# Side-chain replacements in a minibinder for a Bacillaceae cytosolic protein

The starting design is a 93-residue minibinder that lays its β-sheet against a sheet of its target, a cytosolic protein from Bacillaceae. All structures and outcomes here are computed, with each predicted complex assessed at its interface, and none is measured.

Target, possibly a single domain: MPILRPIMGRFEKQCETSDQHLDPTLQTRYYKKNSSELFLLLEQLLRRKQNLRIISSSREHGEIAAELNGAKKCFAVITVTGLMPLETAVDITISTEQSSPLGIYPTLKKELLSLYDAINNEFEFIGAGRYGNK

Starting binder: DYRLFIFINQITRERYRAATGDDDDDPDADEFWRLRIYIISRGPLPRKPPNYRPVDDRGVAYYSEVFTDLDEAIEAAEDFVREVLDEPFRIRR

Predicted structure:
Amino acid sequence: MPILRPIMGRFEKQCETSDQHLDPTLQTRYYKKNSSELFLLLEQLLRRKQNLRIISSSREHGEIAAELNGAKKCFAVITVTGLMPLETAVDITISTEQSSPLGIYPTLKKELLSLYDAINNEFEFIGAGRYGNK
Amino acid sequence: DYRLFIFINQITRERYRAATGDDDDDPDADEFWRLRIYIISRGPLPRKPPNYRPVDDRGVAYYSEVFTDLDEAIEAAEDFVREVLDEPFRIRR
Repeated sequence: MPILRPIMGRFEKQCETSDQHLDPTLQTRYYKKNSSELFLLLEQLLRRKQNLRIISSSREHGEIAAELNGAKKCFAVITVTGLMPLETAVDITISTEQSSPLGIYPTLKKELLSLYDAINNEFEFIGAGRYGNK
Repeated sequence: DYRLFIFINQITRERYRAATGDDDDDPDADEFWRLRIYIISRGPLPRKPPNYRPVDDRGVAYYSEVFTDLDEAIEAAEDFVREVLDEPFRIRR
């Protein structure tokens, strides 16, 4: 039951990952590291990132909320979920209140993938969409 | 003066299990949903939610729960927002 229909695509004001995502680049990424260790190191990585300010960090829930102040102001949530001792999922959701004449979704996707690039540089990527078979 | 973000997305059984910490105790379920809510405020909220974290003169309240029924996820989001913001709120379907 979507709140917004697919017709909002390019103008959609949020972009998120999932195991079942139709866009392969937006499938949930998995890393070979314990979830608690990955969360701690990820938090440190994000604190070093320019134009990113952590608003909330919850080790209990495996979630980091941050503001991104790039070309557009965005709100990001990064979620860390341990599936197995050395199999940890990282999901990213980015949203904005701002608009763009040709749509804001491509900008959100670019920011999301930039975050994943930074994460891939720090941790051993082992797969995407691993539980998204249908 | 609040900014409200609600995310409801479908997840896998494996992700549902990771979130609940349980064995699969509903073998008939074939859909799983994750609700996430973030409320960014410029001051104290009318009600203190479980995950509220004040930072300077701002605060972030968030809520995360998983469900096997989309309508339950939607109702939970409506209930949470009504409770935290102390005002009417509905998600259109």

The binder's first two strands set Phe5, Phe7, Tyr38 and Ile40 on a largely nonpolar patch that includes the target's Ile55, Ala65, Phe75 and Val77. Toward one side, the binder's first helix reaches the target's Asp19, Asp91 and Tyr131. Its fourth strand runs by the target's Arg53, His61 and Glu63. Each mutant is compared with the parent, the best design up to that point.

## Q10S, R53N and L70H

With these replacements, the mutant is expected to bind about as well as the parent. Ser10, on the binder's first strand, hydrogen-bonds to the target's Gln20, which Gln10 only grazes. Binder position 53 has no lasting contact, while His70 gives up Leu70's packing on the target's Met1 and binder Tyr38 leaves target Ala65. These changes may be minor, or may cancel. The parent stays.

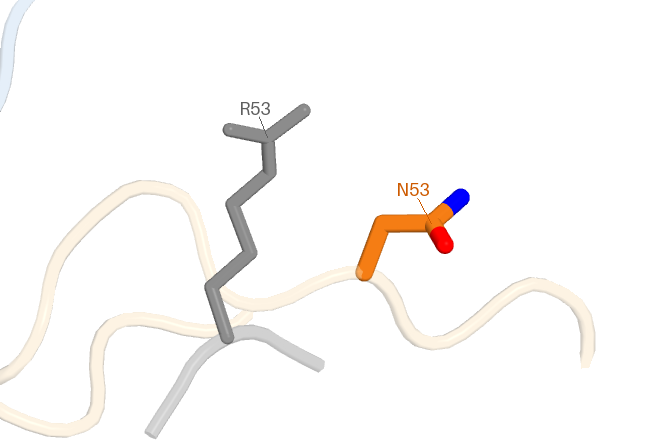
R53N with the old binder overlaid on the new pose and no target residue near enough to draw; in the close-ups, old side chains are gray, new ones orange and target residues blue. Dashes in these pictures mark polar contacts in a single prediction; some don't hold up in repeat predictions, and the text doesn't count them.

## R93E

Reversing this charge makes no appreciable difference to predicted binding. Position 93 is the binder's last residue, and neither side chain keeps in touch with the target, which probably explains the indifference.

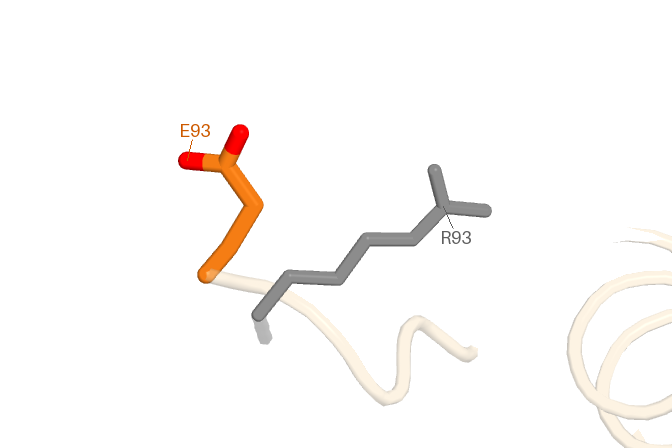
R93E with the old binder overlaid on the new pose and no target residue within drawing range.

## R15V and V60E

This mutant is expected to be a weaker binder, and its pose is uncertain. In the parent, Arg15 extends from the first helix to form salt bridges with the target's Asp19 and Asp91, hydrogen-bond to Thr81 and rest on Leu83. Valine has neither the reach nor the charge for that job. However, Glu60 also puts a charge on the binder's fourth strand, where Val60 skims the target's Ile55 and Ser56, so either replacement could be responsible.

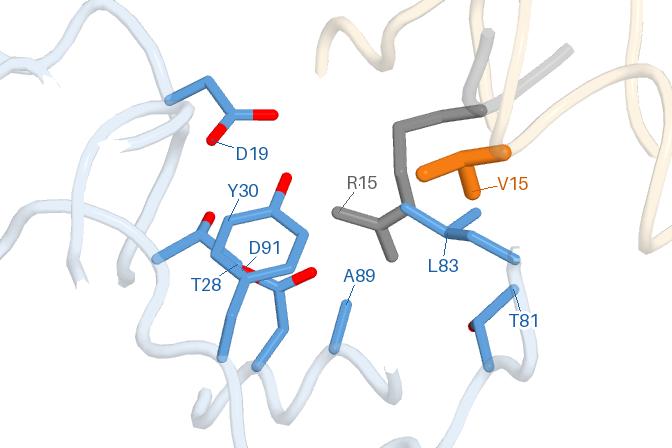
R15V among target residues Asp19, Thr28, Tyr30, Thr81, Leu83, Ala89 and Asp91.

## E14A

Predicted binding is essentially unchanged by E14A. On the binder's first helix, alanine lies against the target's Tyr131 as glutamate does, suggesting that this contact needs no carboxylate. Elsewhere, binder Val55 meets target Ile55 and binder Asp56 pairs with target Arg53, without a net benefit. The parent keeps Glu14.

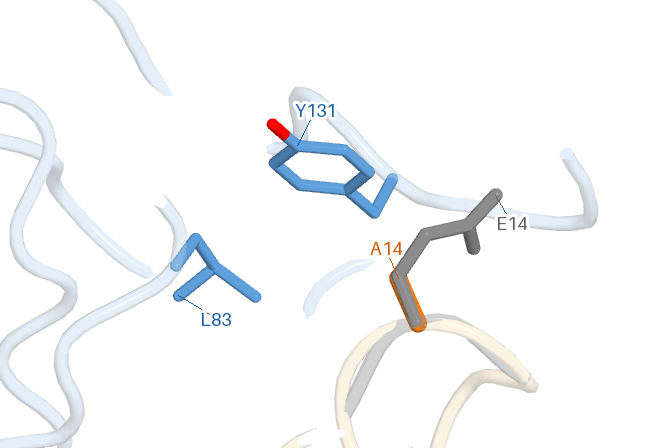
E14A beside the target's Leu83 and Tyr131.

## R15V and V60Y

This pairing is expected to give a weaker binder. No reliable pose emerges, so the new side chains' contacts are unknown. Two very different residues at binder position 60 have now given the same result alongside Val15. The simplest inference is that losing Arg15's salt bridges to the target's aspartates hurts, although valine is never tested alone.

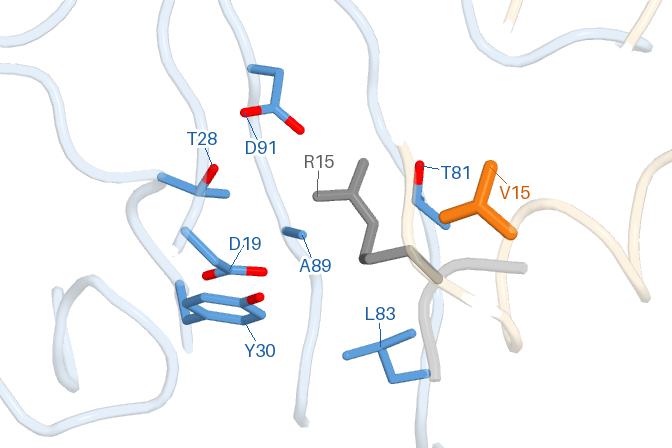
R15V, from the mutant with V60Y, near the target's Asp19, Thr81, Leu83 and Asp91.

## I40Y

A weaker binder is expected from I40Y, and the complex cannot be modelled with confidence. Ile40, on the binder's second strand, fits against the target's Ile55 and Phe75. Tyrosine is longer, flatter and tipped with a polar hydroxyl, and it may not fit where a compact aliphatic group does. As the only replacement, it accounts for the result.

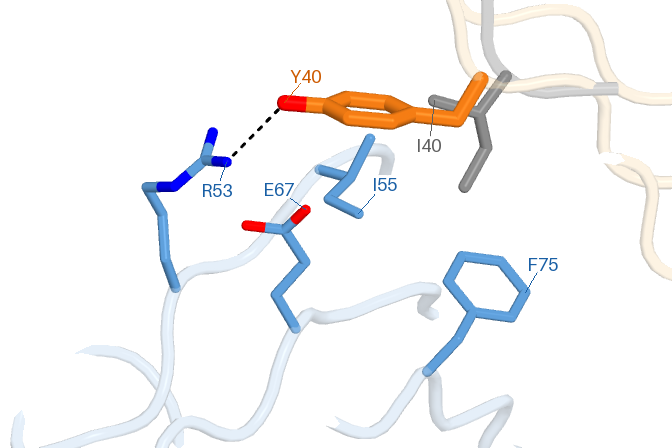
I40Y with the target's Arg53, Ile55, Glu67 and Phe75.

## R15F, Y62F and R93M

Together these are expected to make the binder weaker, with no dependable pose. Phe15 supplies bulk but cannot replace arginine's pairing with the target's Asp19 and Asp91. Phe62 removes the hydroxyl from a binder ring that lies on the target's His61 and Glu63, and Met93 replaces a residue with no lasting contact. The lost charge at position 15 is the likeliest cause, though it is not isolated.

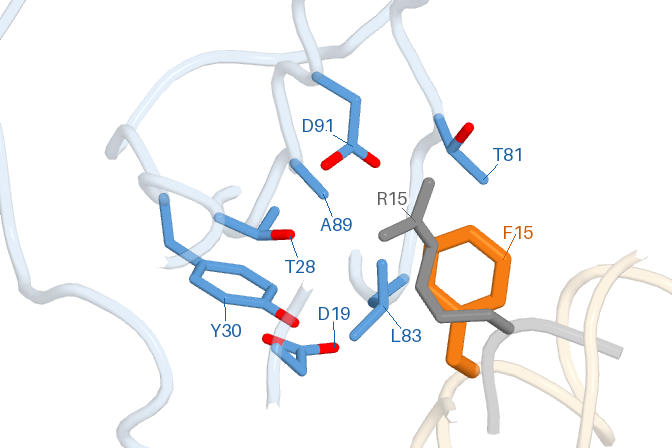
R15F facing the target's Asp19, Tyr30, Thr81, Leu83 and Asp91.

## N9Y and I91Y

The double tyrosine mutant is expected to be a weaker binder, and its placement is unresolved. Asn9, on the binder's first strand, sits against the target's Glu16, where a large ring might be crowded. Binder Ile91 is in a loop that makes no regular target contact, so any effect there might act through the binder's own fold.

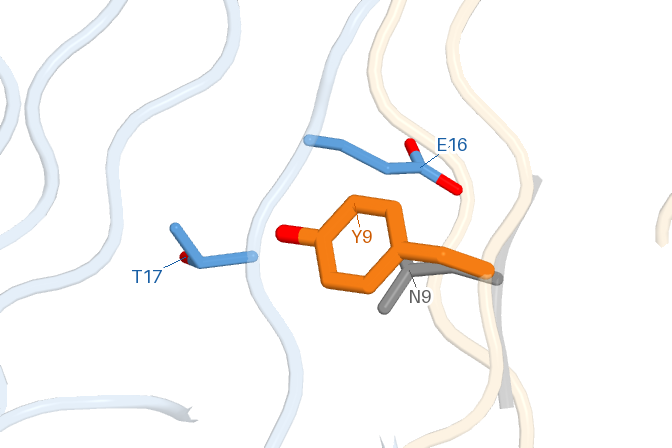
N9Y next to the target's Glu16 and Thr17.

## Q10R, N51G and V60I

This mutant should bind much like the parent, according to the prediction. Binder Arg10 hydrogen-bonds to and lies along the target's Gln20, and Ile60 reaches target Ile55 more fully than valine does. Loop position 51 stays clear of the target. The added contacts bring no evident gain, and the replacements are not kept.

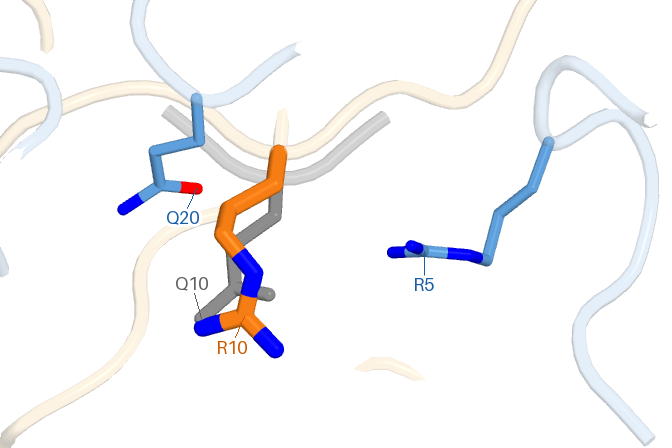
Q10R with the target's Arg5 and Gln20.

## R3S

R3S leaves expected binding about level. Arg3, on the binder's first strand, forms a salt bridge with the target's Glu67, and serine offers nothing in its place. A salt bridge exposed to water often contributes little, which may be the case here. The parent keeps Arg3.

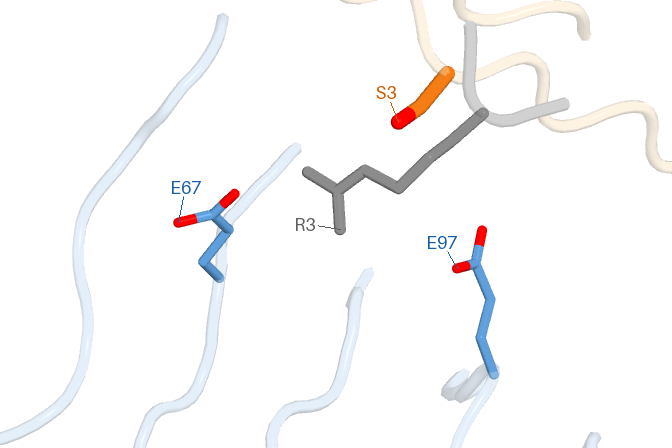
R3S near the target's Glu67 and Glu97.

## R36H

The R36H mutant is expected to be a stronger binder. Arg36, on the binder's second strand, hydrogen-bonds to the target's Thr79 and Thr93. Histidine instead packs against and hydrogen-bonds to target Glu63. Binder Ser64 also gains a hydrogen bond to Glu63, and binder Arg15 picks up contact with target Ala89. The compact polar ring may let the sheets settle together better than the long arginine does. This mutant becomes the parent.

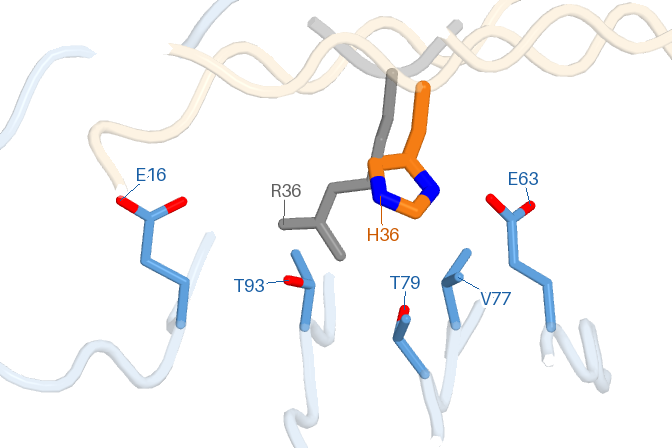
R36H amid the target's Glu16, Glu63, Val77, Thr79 and Thr93.

## L4A and Y38F

A much weaker binder is expected from this pair. Tyr38, on the binder's second strand, lies on the target's Ala65, Phe75 and Val77 and hydrogen-bonds to Glu63. Phenylalanine keeps only Ala65 and Val77. The binder shifts, taking its Phe7 off target Phe75 and its Arg15 off target Leu83. The missing hydroxyl may matter, but Leu4, which only brushes the target's Pro2, could be supporting the binder's own fold.

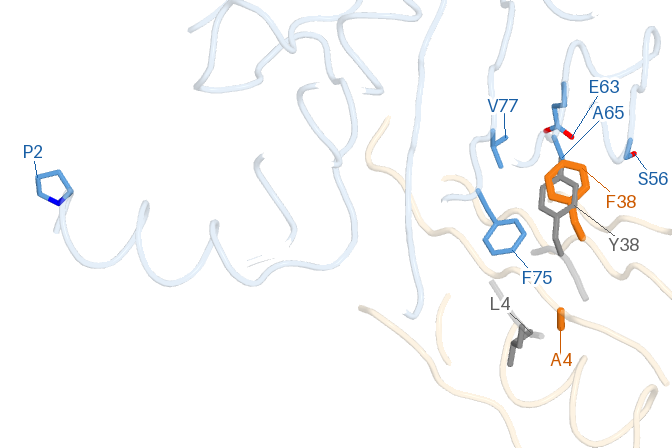
Y38F and L4A with the target's Pro2, Ser56, Glu63, Ala65, Phe75 and Val77.

## S64K

This single replacement is expected to produce a far weaker binder, for which no trustworthy pose is found. Ser64, on the binder's fourth strand, hydrogen-bonds to the target's Glu63. Lysine might seem a natural partner for glutamate, but it is much longer than serine, and there may be no room for it.

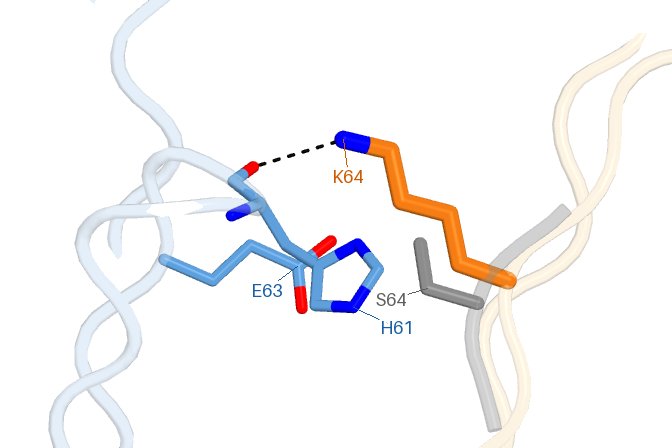
S64K beside the target's His61 and Glu63.

## F7M and T12R

The mutant carrying both is expected to be a weaker binder. In this parent, Phe7 spans the target's Gln14, Phe75, Val77, Thr93 and Ser95, whereas methionine holds only Thr93. In the nearby binder loop, Arg12 adds a hydrogen bond to the backbone of target Tyr131 but loses threonine's contact with Asp19. Binder Arg3 also parts from target Glu67, and binder Arg15 loses its hydrogen bond to target Thr81. Losing the broad aromatic face is a plausible main cost.

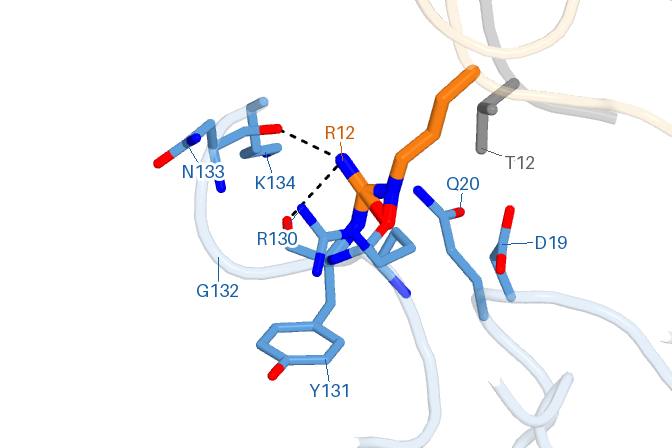
T12R near the target's Asp19, Gln20 and the stretch from Arg130 to Lys134.

## I6E and R15L

Here the binder is expected to be much weaker, and its pose is in doubt. Leucine, like valine and phenylalanine, cannot supply Arg15's salt bridges to the target's Asp19 and Asp91. Binder Ile6 has only glancing contact with the target's Pro2 and Gln14, but a charge in its place could destabilize the first strand and add to the loss.

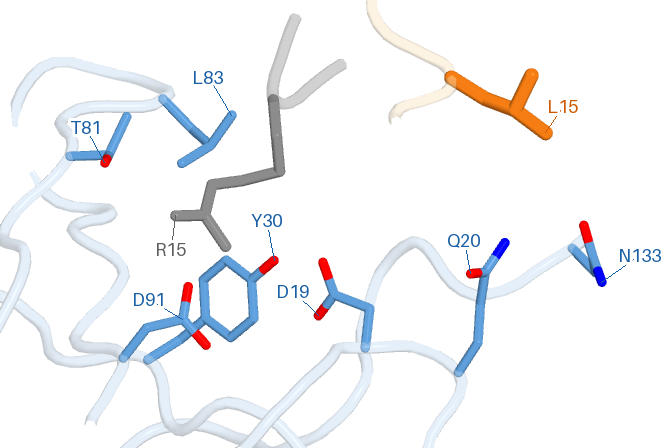
R15L overlaid on the parent's pose, with the target's Asp19, Tyr30, Thr81, Leu83 and Asp91.

## F7H and Y62L

These replacements are expected to leave a far weaker binder. His7, smaller and more polar than phenylalanine, retains the target's Gln14 and Thr93 but lets go of Phe75, Val77 and Ser95. Binder Leu62 touches target Glu63 where tyrosine touches His61. The pose moves, and binder His36 loses its hydrogen bond to Glu63. As with methionine, reduced coverage at position 7 is the likely problem, though neither is tried alone.

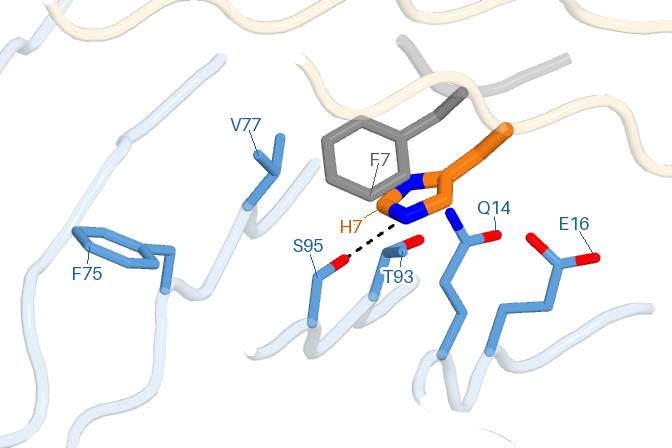
F7H over the target's Gln14, Glu16, Phe75, Val77, Thr93 and Ser95.

## R15K and R58L

This mutant is expected to be a much stronger binder. Lys15 preserves the salt bridges to the target's Asp19 and Asp91, hydrogen-bonds to Thr28 and packs on Thr81. On the binder's fourth strand, Arg58 pairs with target Glu67 but sits close to the like-charged target Arg53. Leucine removes both interactions and lies against that arginine, which now forms a salt bridge with binder Asp57.

Relief of repulsion is a reasonable explanation, although the replacements cannot be separated. Binder Tyr38 loses its hydrogen bond to target Glu63 here, so that bond alone is unlikely to explain the L4A and Y38F result. The parent now carries R36H, R15K and R58L.

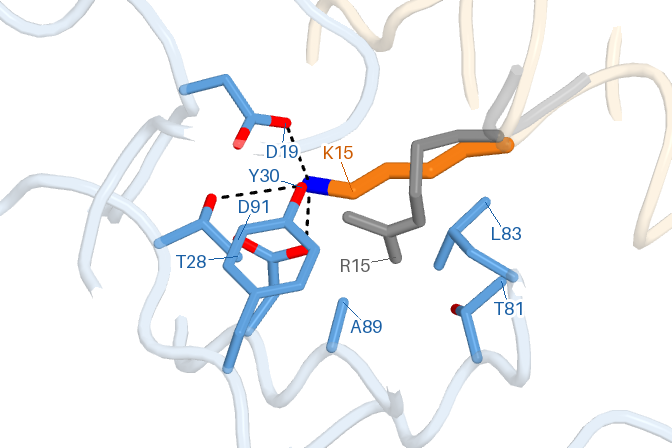
R15K among the target's Asp19, Thr28, Tyr30, Thr81, Leu83, Ala89 and Asp91.

## R53H, Y62N and R90K

A stronger binder is expected from this combination. On the binder's third strand, His53 hydrogen-bonds to the backbone of target Ile55 and rests on Ser56, where arginine scarcely reaches the target. Asn62 gives up tyrosine's contacts with the target's Ser58, His61 and Glu63, and loop position 90 remains uninvolved. Binder His36 gains a hydrogen bond to target Thr79 and binder Tyr38 regains its bond to Glu63, while binder Asp57 loses its salt bridge. The new hydrogen bonds may outweigh the losses, but no replacement can be credited individually. All three are kept.

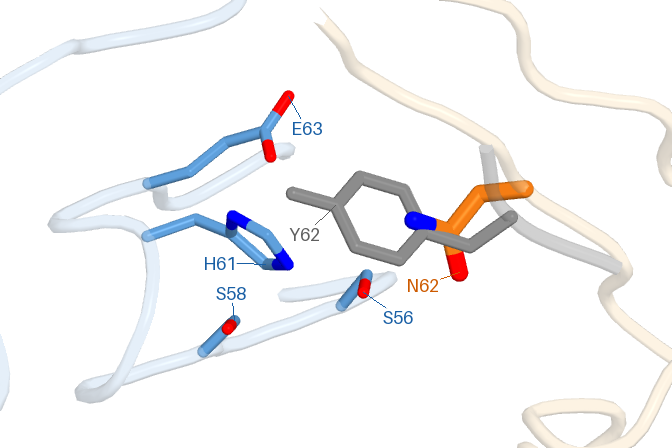
Y62N with the target's Ser56, Ser58, His61 and Glu63.

## The resulting design

The best design overall carries R15K, R36H, R53H, R58L, Y62N and R90K. It is expected to be a much stronger binder than the starting design, and its interface is modelled with confidence.

Final binder: DYRLFIFINQITREKYRAATGDDDDDPDADEFWRLHIYIISRGPLPRKPPNYHPVDDLGVANYSEVFTDLDEAIEAAEDFVREVLDEPFKIRR

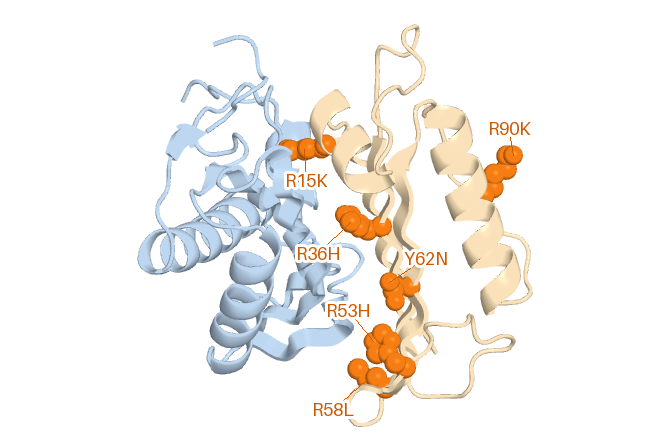
The whole final complex, with the target in pale blue, the binder in pale orange and side chains that differ from the start as orange spheres.

## What this target wants

The predictions favor broad aromatic faces at binder positions 7 and 38 and a compact aliphatic side chain at 40. Phe7, Tyr38 and Ile40, joined by Phe5, cover the patch around the target's Ile55, Phe75 and Val77. They also favor a long, positive side chain at binder position 15, facing the target's Asp19 and Asp91. Arginine and lysine both serve, while every mutant with a nonpolar residue there is predicted to bind more weakly.

Around the target's Glu63, the models prefer compact hydrogen-bonding partners, namely binder His36 and Ser64. Binder Leu58, which removes a positive charge near target Arg53, and binder His53, which reaches the target's backbone, both belong to favored combinations. Binder positions 3, 10, 14 and 93 appear tolerant of the replacements tried, and position 62 need not be aromatic.

The predictions argue against tyrosine at binder position 40 and lysine at 64. Less conclusively, they argue against dropping the charge at 15 or trading Phe7 for a side chain that covers less of the target.